The binder covers a mixed surface on its target, a sulfotransferase family protein from Pseudomonadota. Helices and loops there present aromatic and aliphatic side chains alongside charged and polar ones.

Target sequence: MVISHRHRFLYFVVPKSASATLRESLSPSVDIGWPVSRYVQHQTVRQFLGDEHAGRFDDYFKFTFVRNPYDRLYSGYLQDRFAAENFPRWKVAKQPVFDAIGDDFARYFHEHVAHADIRSDWRWICFCPMTEFACRDGEPTMDFVGRAEHLVEDMTRLGERLGITLDKAPDKNVRTGLCTTQPKYLDRYDRATVALVNRLYREDFTLFGYEMFDPADFPARVEPLVAEAS

The starting design is a 76-residue minibinder: MLYQTKKGNVFNLTSDEQEELYNMIKKLGGDPFDTLKEFLYKIMPDKSSEELIEDIIEDEFVMENIFFDLGDKYGL

Structure prediction before any mutation:
């Protein structure tokens, strides 16, 4: 999580929520020192409120950003593959999985994510429900919730609430796209995977106002990607 | 991007430094931790930085956070 004593805010960082851009804009406002070093990057509300010093921040402005749950979960899959290739601890944890299934998001989700402790196991942090970063026991705790899909607009609104200017990312890629096709991440979802995500992450859709798709609108099977030869 | 170690030490990777690090990892194909260590010595040019670099490299959470952010930024 990110803390500012100067601007009196807490930012609970949802994994795979476009947080890098926002954290970069917040860097001038971030404080260092006690007790900032006690908290991890992706600190849940439950973990934070379990800390003996959490009460010192009761009057701080609390916010998070969220992302379409289907988009975020596929991005989490890609992150886990990247981490298995690049991080020794993650390689030990994940390489046997990817050796067995190859590049198959549906199998990864059904055979591993669905059976994991997605709320408490560090190996599954990308699959932790977004509600864990915004709620305590189903009760909303955030003063502001932004969306990754409206990042520039919601950063402006956040800046107004905090009394700071948040610089917009330069428009490197003007996306005036008139594309009416479905988002590319949905190409990796089959009927069974949509149904399972809707069940496991129901509150992420309902609390943050994201549409749950009908599994019947998806193909029965999506072919796995072929693993690249080294 | 600002990072803080468990000891409370702070350092910054600029957007350009993050891109350079990512390109070094992709190009070299070796152990990413050795690549990050080499990179930190490259961008932290004075001897007073040796203790900071050692603290960063020995802090597995900071190391993972740096690589997590690369994954977040560069199309993962």

All structures and outcomes here are predicted by a model, and none has been measured.

## Position 68

What happens if F68L trades a ring for a branched side chain in the binder's fourth helix? The swap is computed to be unfavorable. F68 rests against target P15, K16, H42, Q79 and C126, while the leucine candidate cannot be placed reliably. The ring may help seat this particular design, though there are no new contacts to compare. F68 stays.

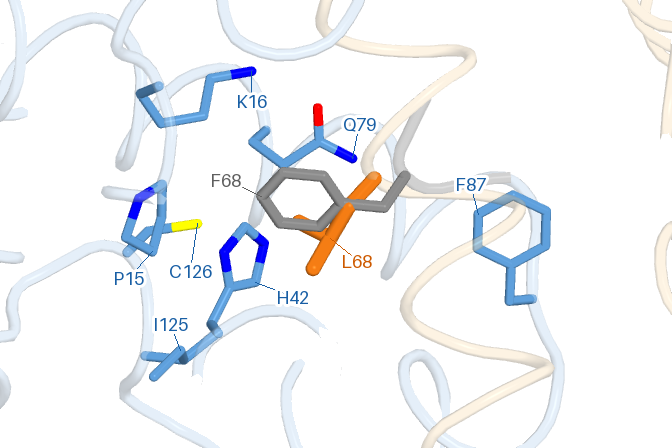
F68L, with the old side chain gray, the new one orange, and target residues including K16, H42 and Q79 blue. The close-ups each come from a single predicted structure, whose polar contacts are dashed; the text follows the consensus of the predictions, so the two can differ.

## Position 32

How does P32L fare in the second helix? It is computed to be about neutral. Proline touches target N86, and leucine adds F87. Elsewhere, binder L2 gains target I32 while binder L76 loses target L78, so the changes may offset one another. The starting design remains the best so far.

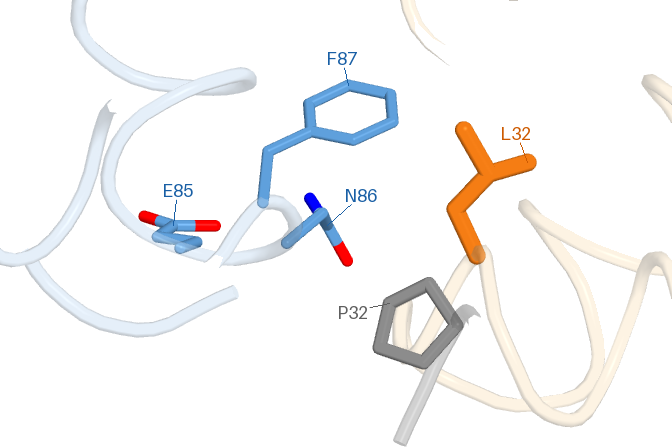
P32L beside target E85, N86 and F87.

## Position 2

Does moving a side-chain branch with L2I matter in the first strand? The computed result is essentially unchanged. Leucine grazes target R23 and S27, isoleucine grazes S27 and I32, and binder M1 loses target E24. Neither isomer seems to contribute much, and L2 stays.

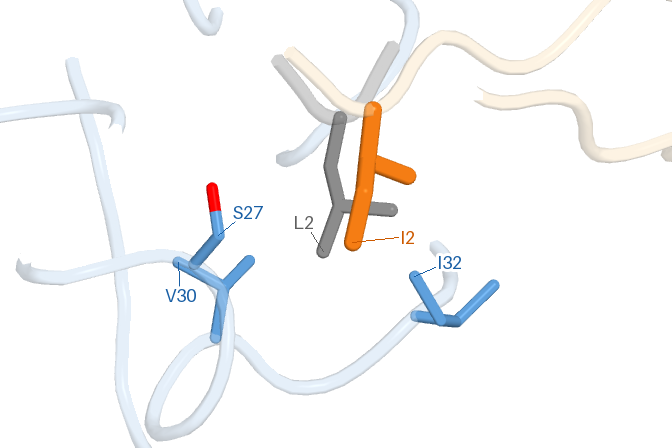
L2I near target S27, V30 and I32.

## Position 71

What if G71F puts a ring on the fourth helix? This candidate is computed to be favorable. Glycine hardly reaches target K16, Q79 and F82, whereas phenylalanine lies against L78, Q79 and F82, probably burying nonpolar surface on that target helix. Neighboring contacts also rearrange: binder F68 leaves target H42 and C126 and gains A83, and binder E64 gains target F87. G71F is carried forward.

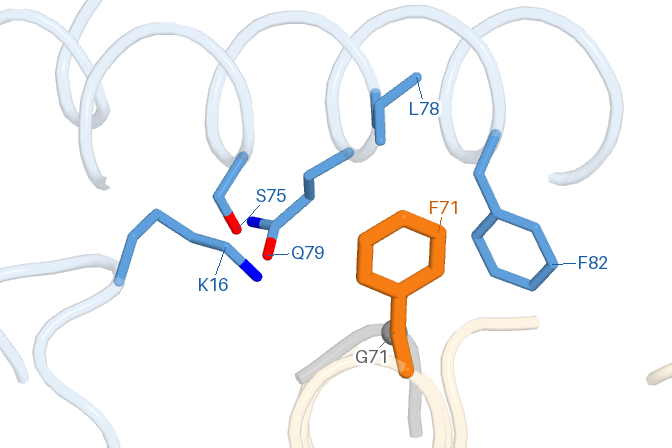
G71F with target L78, Q79 and F82.

## Position 68 beside F71

What does F68L do with F71 in place? Now it is computed to be neutral. Phenylalanine contacts target Q79, A83 and F87, and leucine contacts Q79, F82 and F87, although binder E64 loses its hydrogen bond to target W90. Binder F71, a helical turn away, may make the ring at 68 less necessary. The swap is not kept.

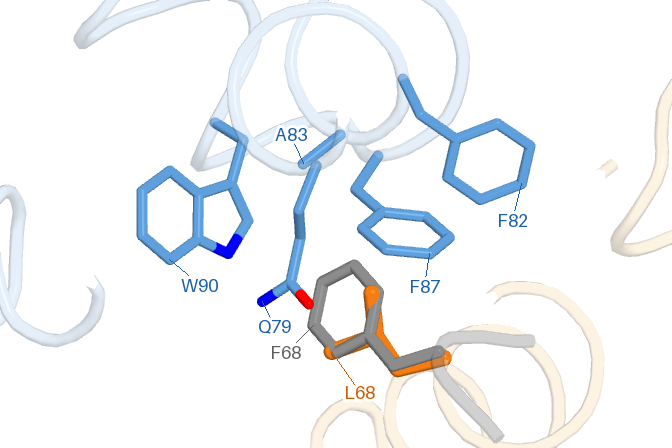
F68L among target Q79, F82, A83 and F87.

## Position 64

How does the fourth helix take E64M, which replaces an acid with a nonpolar chain? The result is computed to be strongly unfavorable. Glutamate forms a salt bridge with target R89 and a hydrogen bond to W90. Methionine leans on target F87 and W90 but makes neither polar link, which probably explains the drop. Binder E60 picks up a salt bridge to target R89 without rescuing the candidate, so E64 stays.

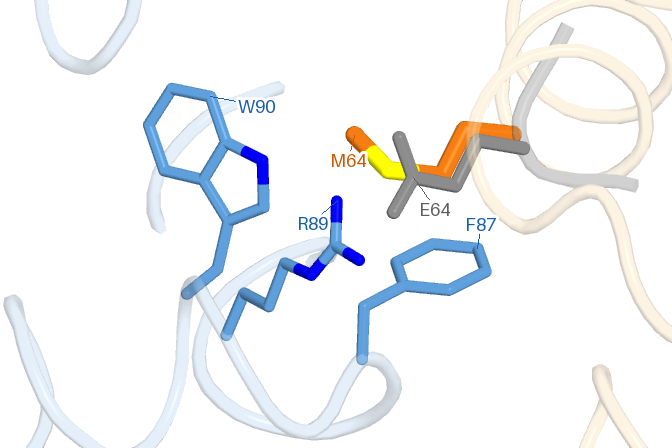
E64M facing target F87, R89 and W90.

## Position 32 with F71 present

What comes of P32L in the design carrying F71? It is computed to be strongly favorable. Proline meets only target N86, while leucine also reaches F82, as binder F68 now does. Since binder F71 already touches that target ring, leucine plausibly completes a hydrophobic cluster around it. A once-neutral swap can thus matter in new surroundings, and P32L joins G71F in the best design so far.

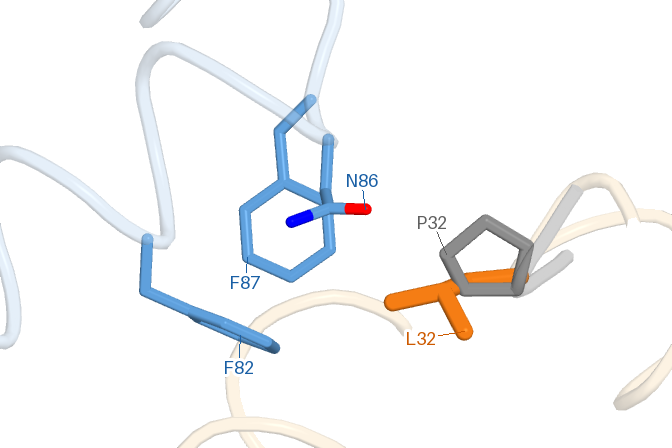
P32L next to target F82, N86 and F87.

## Position 68 with L32 and F71

And F68L on top of both swaps? The computation shows little difference. The ring contacts target Q79, F82, A83, F87 and W90. Leucine retains Q79, F82 and F87, while binder F67 loses target F82. A smaller hydrophobic side chain appears sufficient here but offers no gain, so F68 remains.

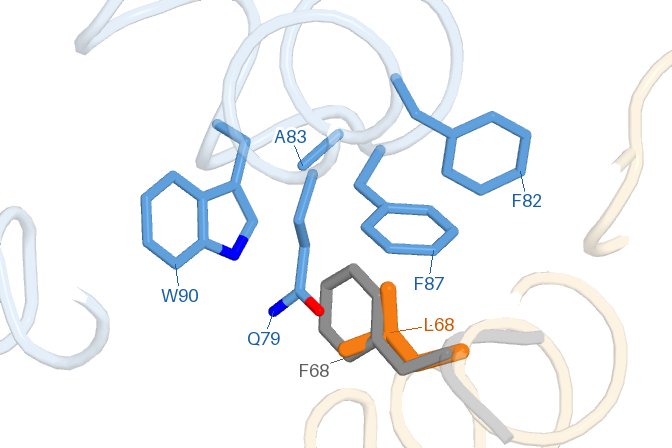
F68L with target Q79, F82, F87 and W90.

## Position 64 with L32 present

Where does E64M stand once L32 is there? Again it is computed to be highly unfavorable. Methionine touches target F87 and W90, but glutamate's salt bridge to R89 and hydrogen bond to W90 vanish, and the binder shifts on the target. Binder E60 engages both the charge and the backbone of target R89, apparently a poor substitute. The swap is dropped.

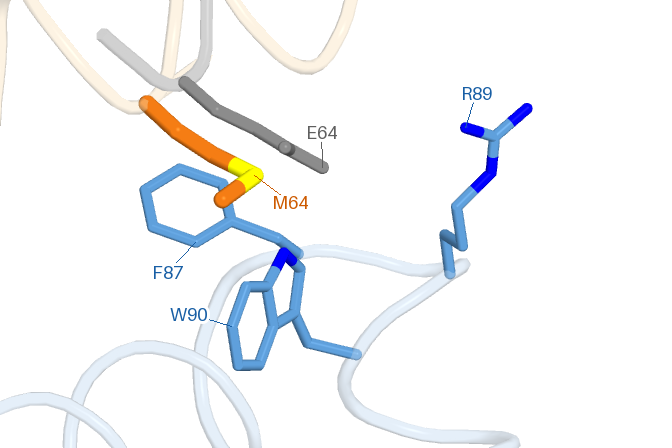
E64M alongside target F87, R89 and W90.

## Position 61

What follows when F61E exchanges a ring for an acid in the fourth helix? The exchange is computed to be favorable. Phenylalanine sits against target R38 and V40, whereas glutamate only brushes R89, and binder L32 gains target F87. The contacts alone do not clearly explain the gain, though a negative charge may suit the nearby target arginines. F61E is kept along with P32L and G71F.

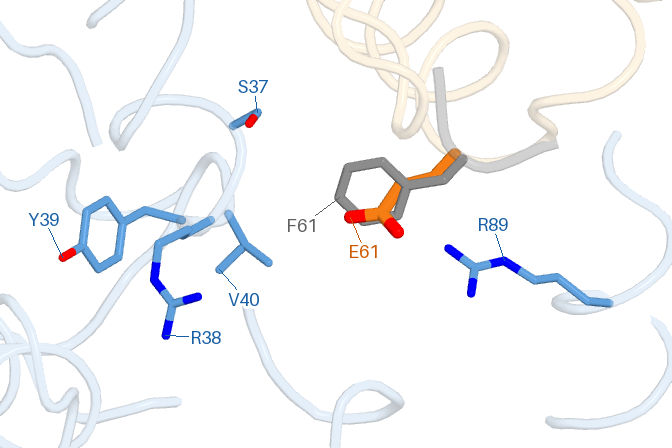
F61E near target R38, V40 and R89.

## Glycine at 64

What is the effect of removing a side chain with E64G? It is computed to be unfavorable by a wide margin. Glutamate's packing and its polar links to target R89 and W90 disappear, leaving glycine in faint contact with F87. Binder L32 and F68 also lose target F87 and F82, respectively. Glycine may loosen the helix, but the loss it shares with methionine points to the carboxylate. E64 is retained.

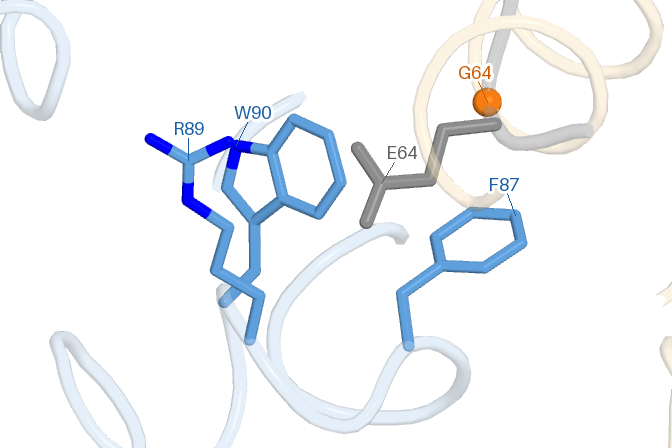
E64G beside target F87, R89 and W90.

## Phenylalanine at 32

How does the bulkier L32F compare in the second helix? The two are computed to be about equal. Both side chains contact target F82, N86 and F87, so the ring seems to add nothing that leucine lacks. The best design so far keeps L32.

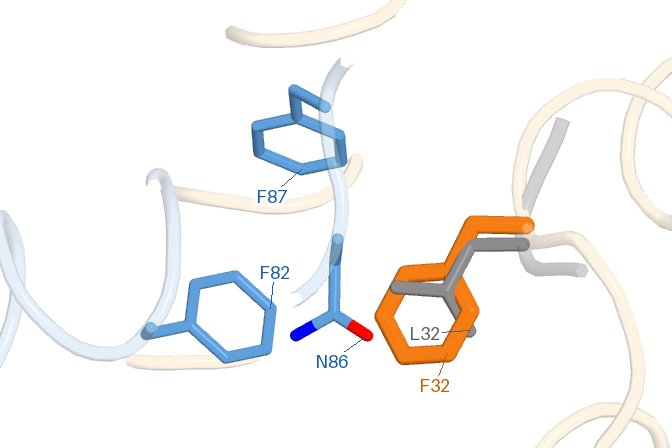
L32F against target F82, N86 and F87.

## Position 72

What if D72L makes the fourth helix more hydrophobic? This swap is computed to be unfavorable. Aspartate pairs with target K16, while leucine merely skims A20 and R175. Binder S15 also loses its hydrogen bond to target E24, and binder L32 loses target F87. Giving up a salt bridge for so little packing is the likely cost, and D72 stays.

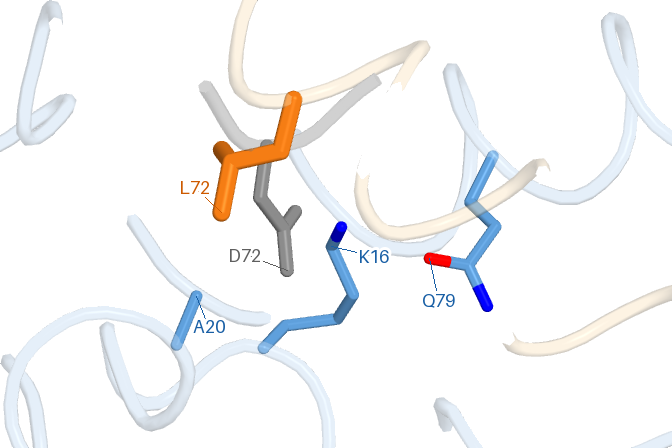
D72L with target K16, A20 and Q79.

## Position 69

How does a charge reversal, D69K, play out on the same helix? The reversal is computed to be unfavorable. Aspartate makes a salt bridge with target R23, and lysine instead puts a positive charge near that arginine, presumably repelling it. Binder Q18 gains a hydrogen bond to target E24, while binder N65 loses its packing against target Q41. D69 is kept.

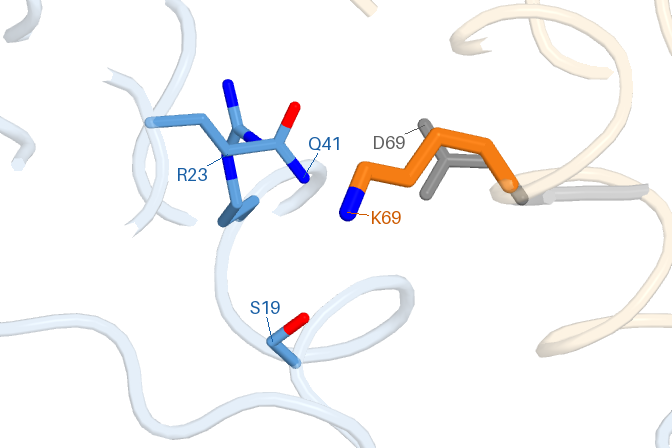
D69K near target S19, R23 and Q41.

## Position 73

What does K73H bring to the far end of the fourth helix? Its computed effect is negligible. Lysine scarcely meets target E24 and N173. Histidine lies against target A20 and K172 and forms a backbone-to-backbone hydrogen bond with N173, and binder Y74 gains target K172. Why these added contacts bring no benefit is unclear, and K73 remains.

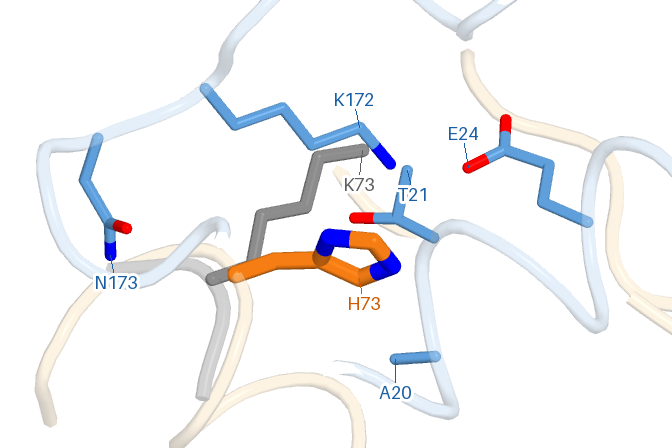
K73H among target A20, E24, K172 and N173.

## Position 33

What about trimming a second-helix side chain with F33V? The candidate is computed to be roughly neutral. Phenylalanine covers target F87 and P88, whereas valine just grazes F87. Binder M63 gains contact with target F87 and may compensate. The swap is not adopted.

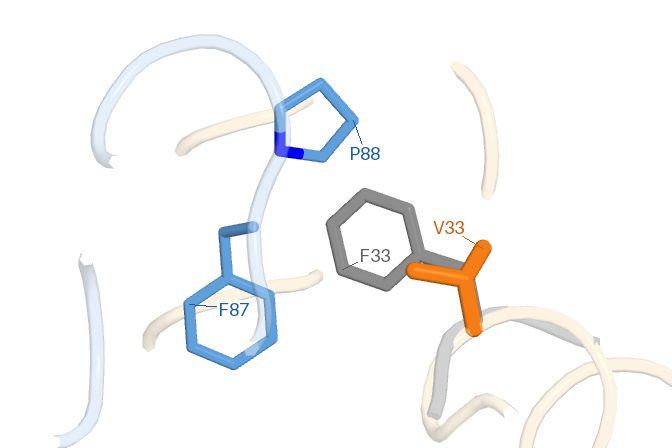
F33V beside target F87 and P88.

## The resulting design

The best design overall carries P32L, F61E and G71F, and is computed to be far more favorable than the start, with a confidently predicted interface.

Its sequence: MLYQTKKGNVFNLTSDEQEELYNMIKKLGGDLFDTLKEFLYKIMPDKSSEELIEDIIEDEEVMENIFFDLFDKYGL

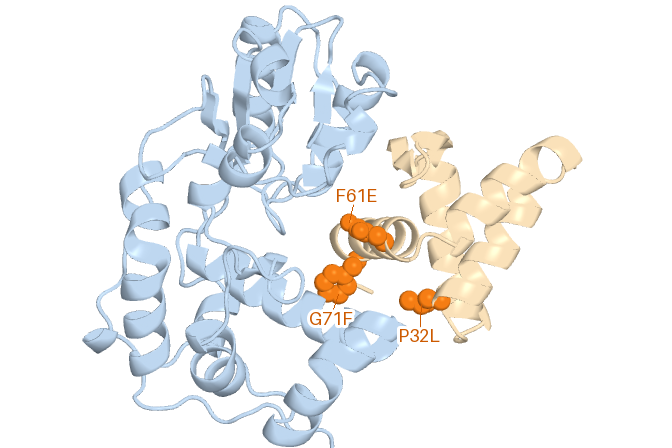
The whole final complex, with the target pale blue, the binder pale orange and the side chains that differ from the start as orange spheres.

What does this target want from a binder? The predictions favor a hydrophobic cluster over target L78, F82 and F87, with phenylalanine at binder position 71 and leucine or phenylalanine at 32. Binder position 68 takes phenylalanine, or leucine once F71 is present.

They also favor acids along the binder's fourth helix: above all E64 for target R89 and W90, then D69 for target R23 and D72 for target K16. Glutamate is preferred to phenylalanine at binder position 61, while the swaps tried at 2, 33 and 73 make little difference. The changes to avoid, by these predictions, are stripping the acid from binder position 64 or 72 and placing a positive charge at 69.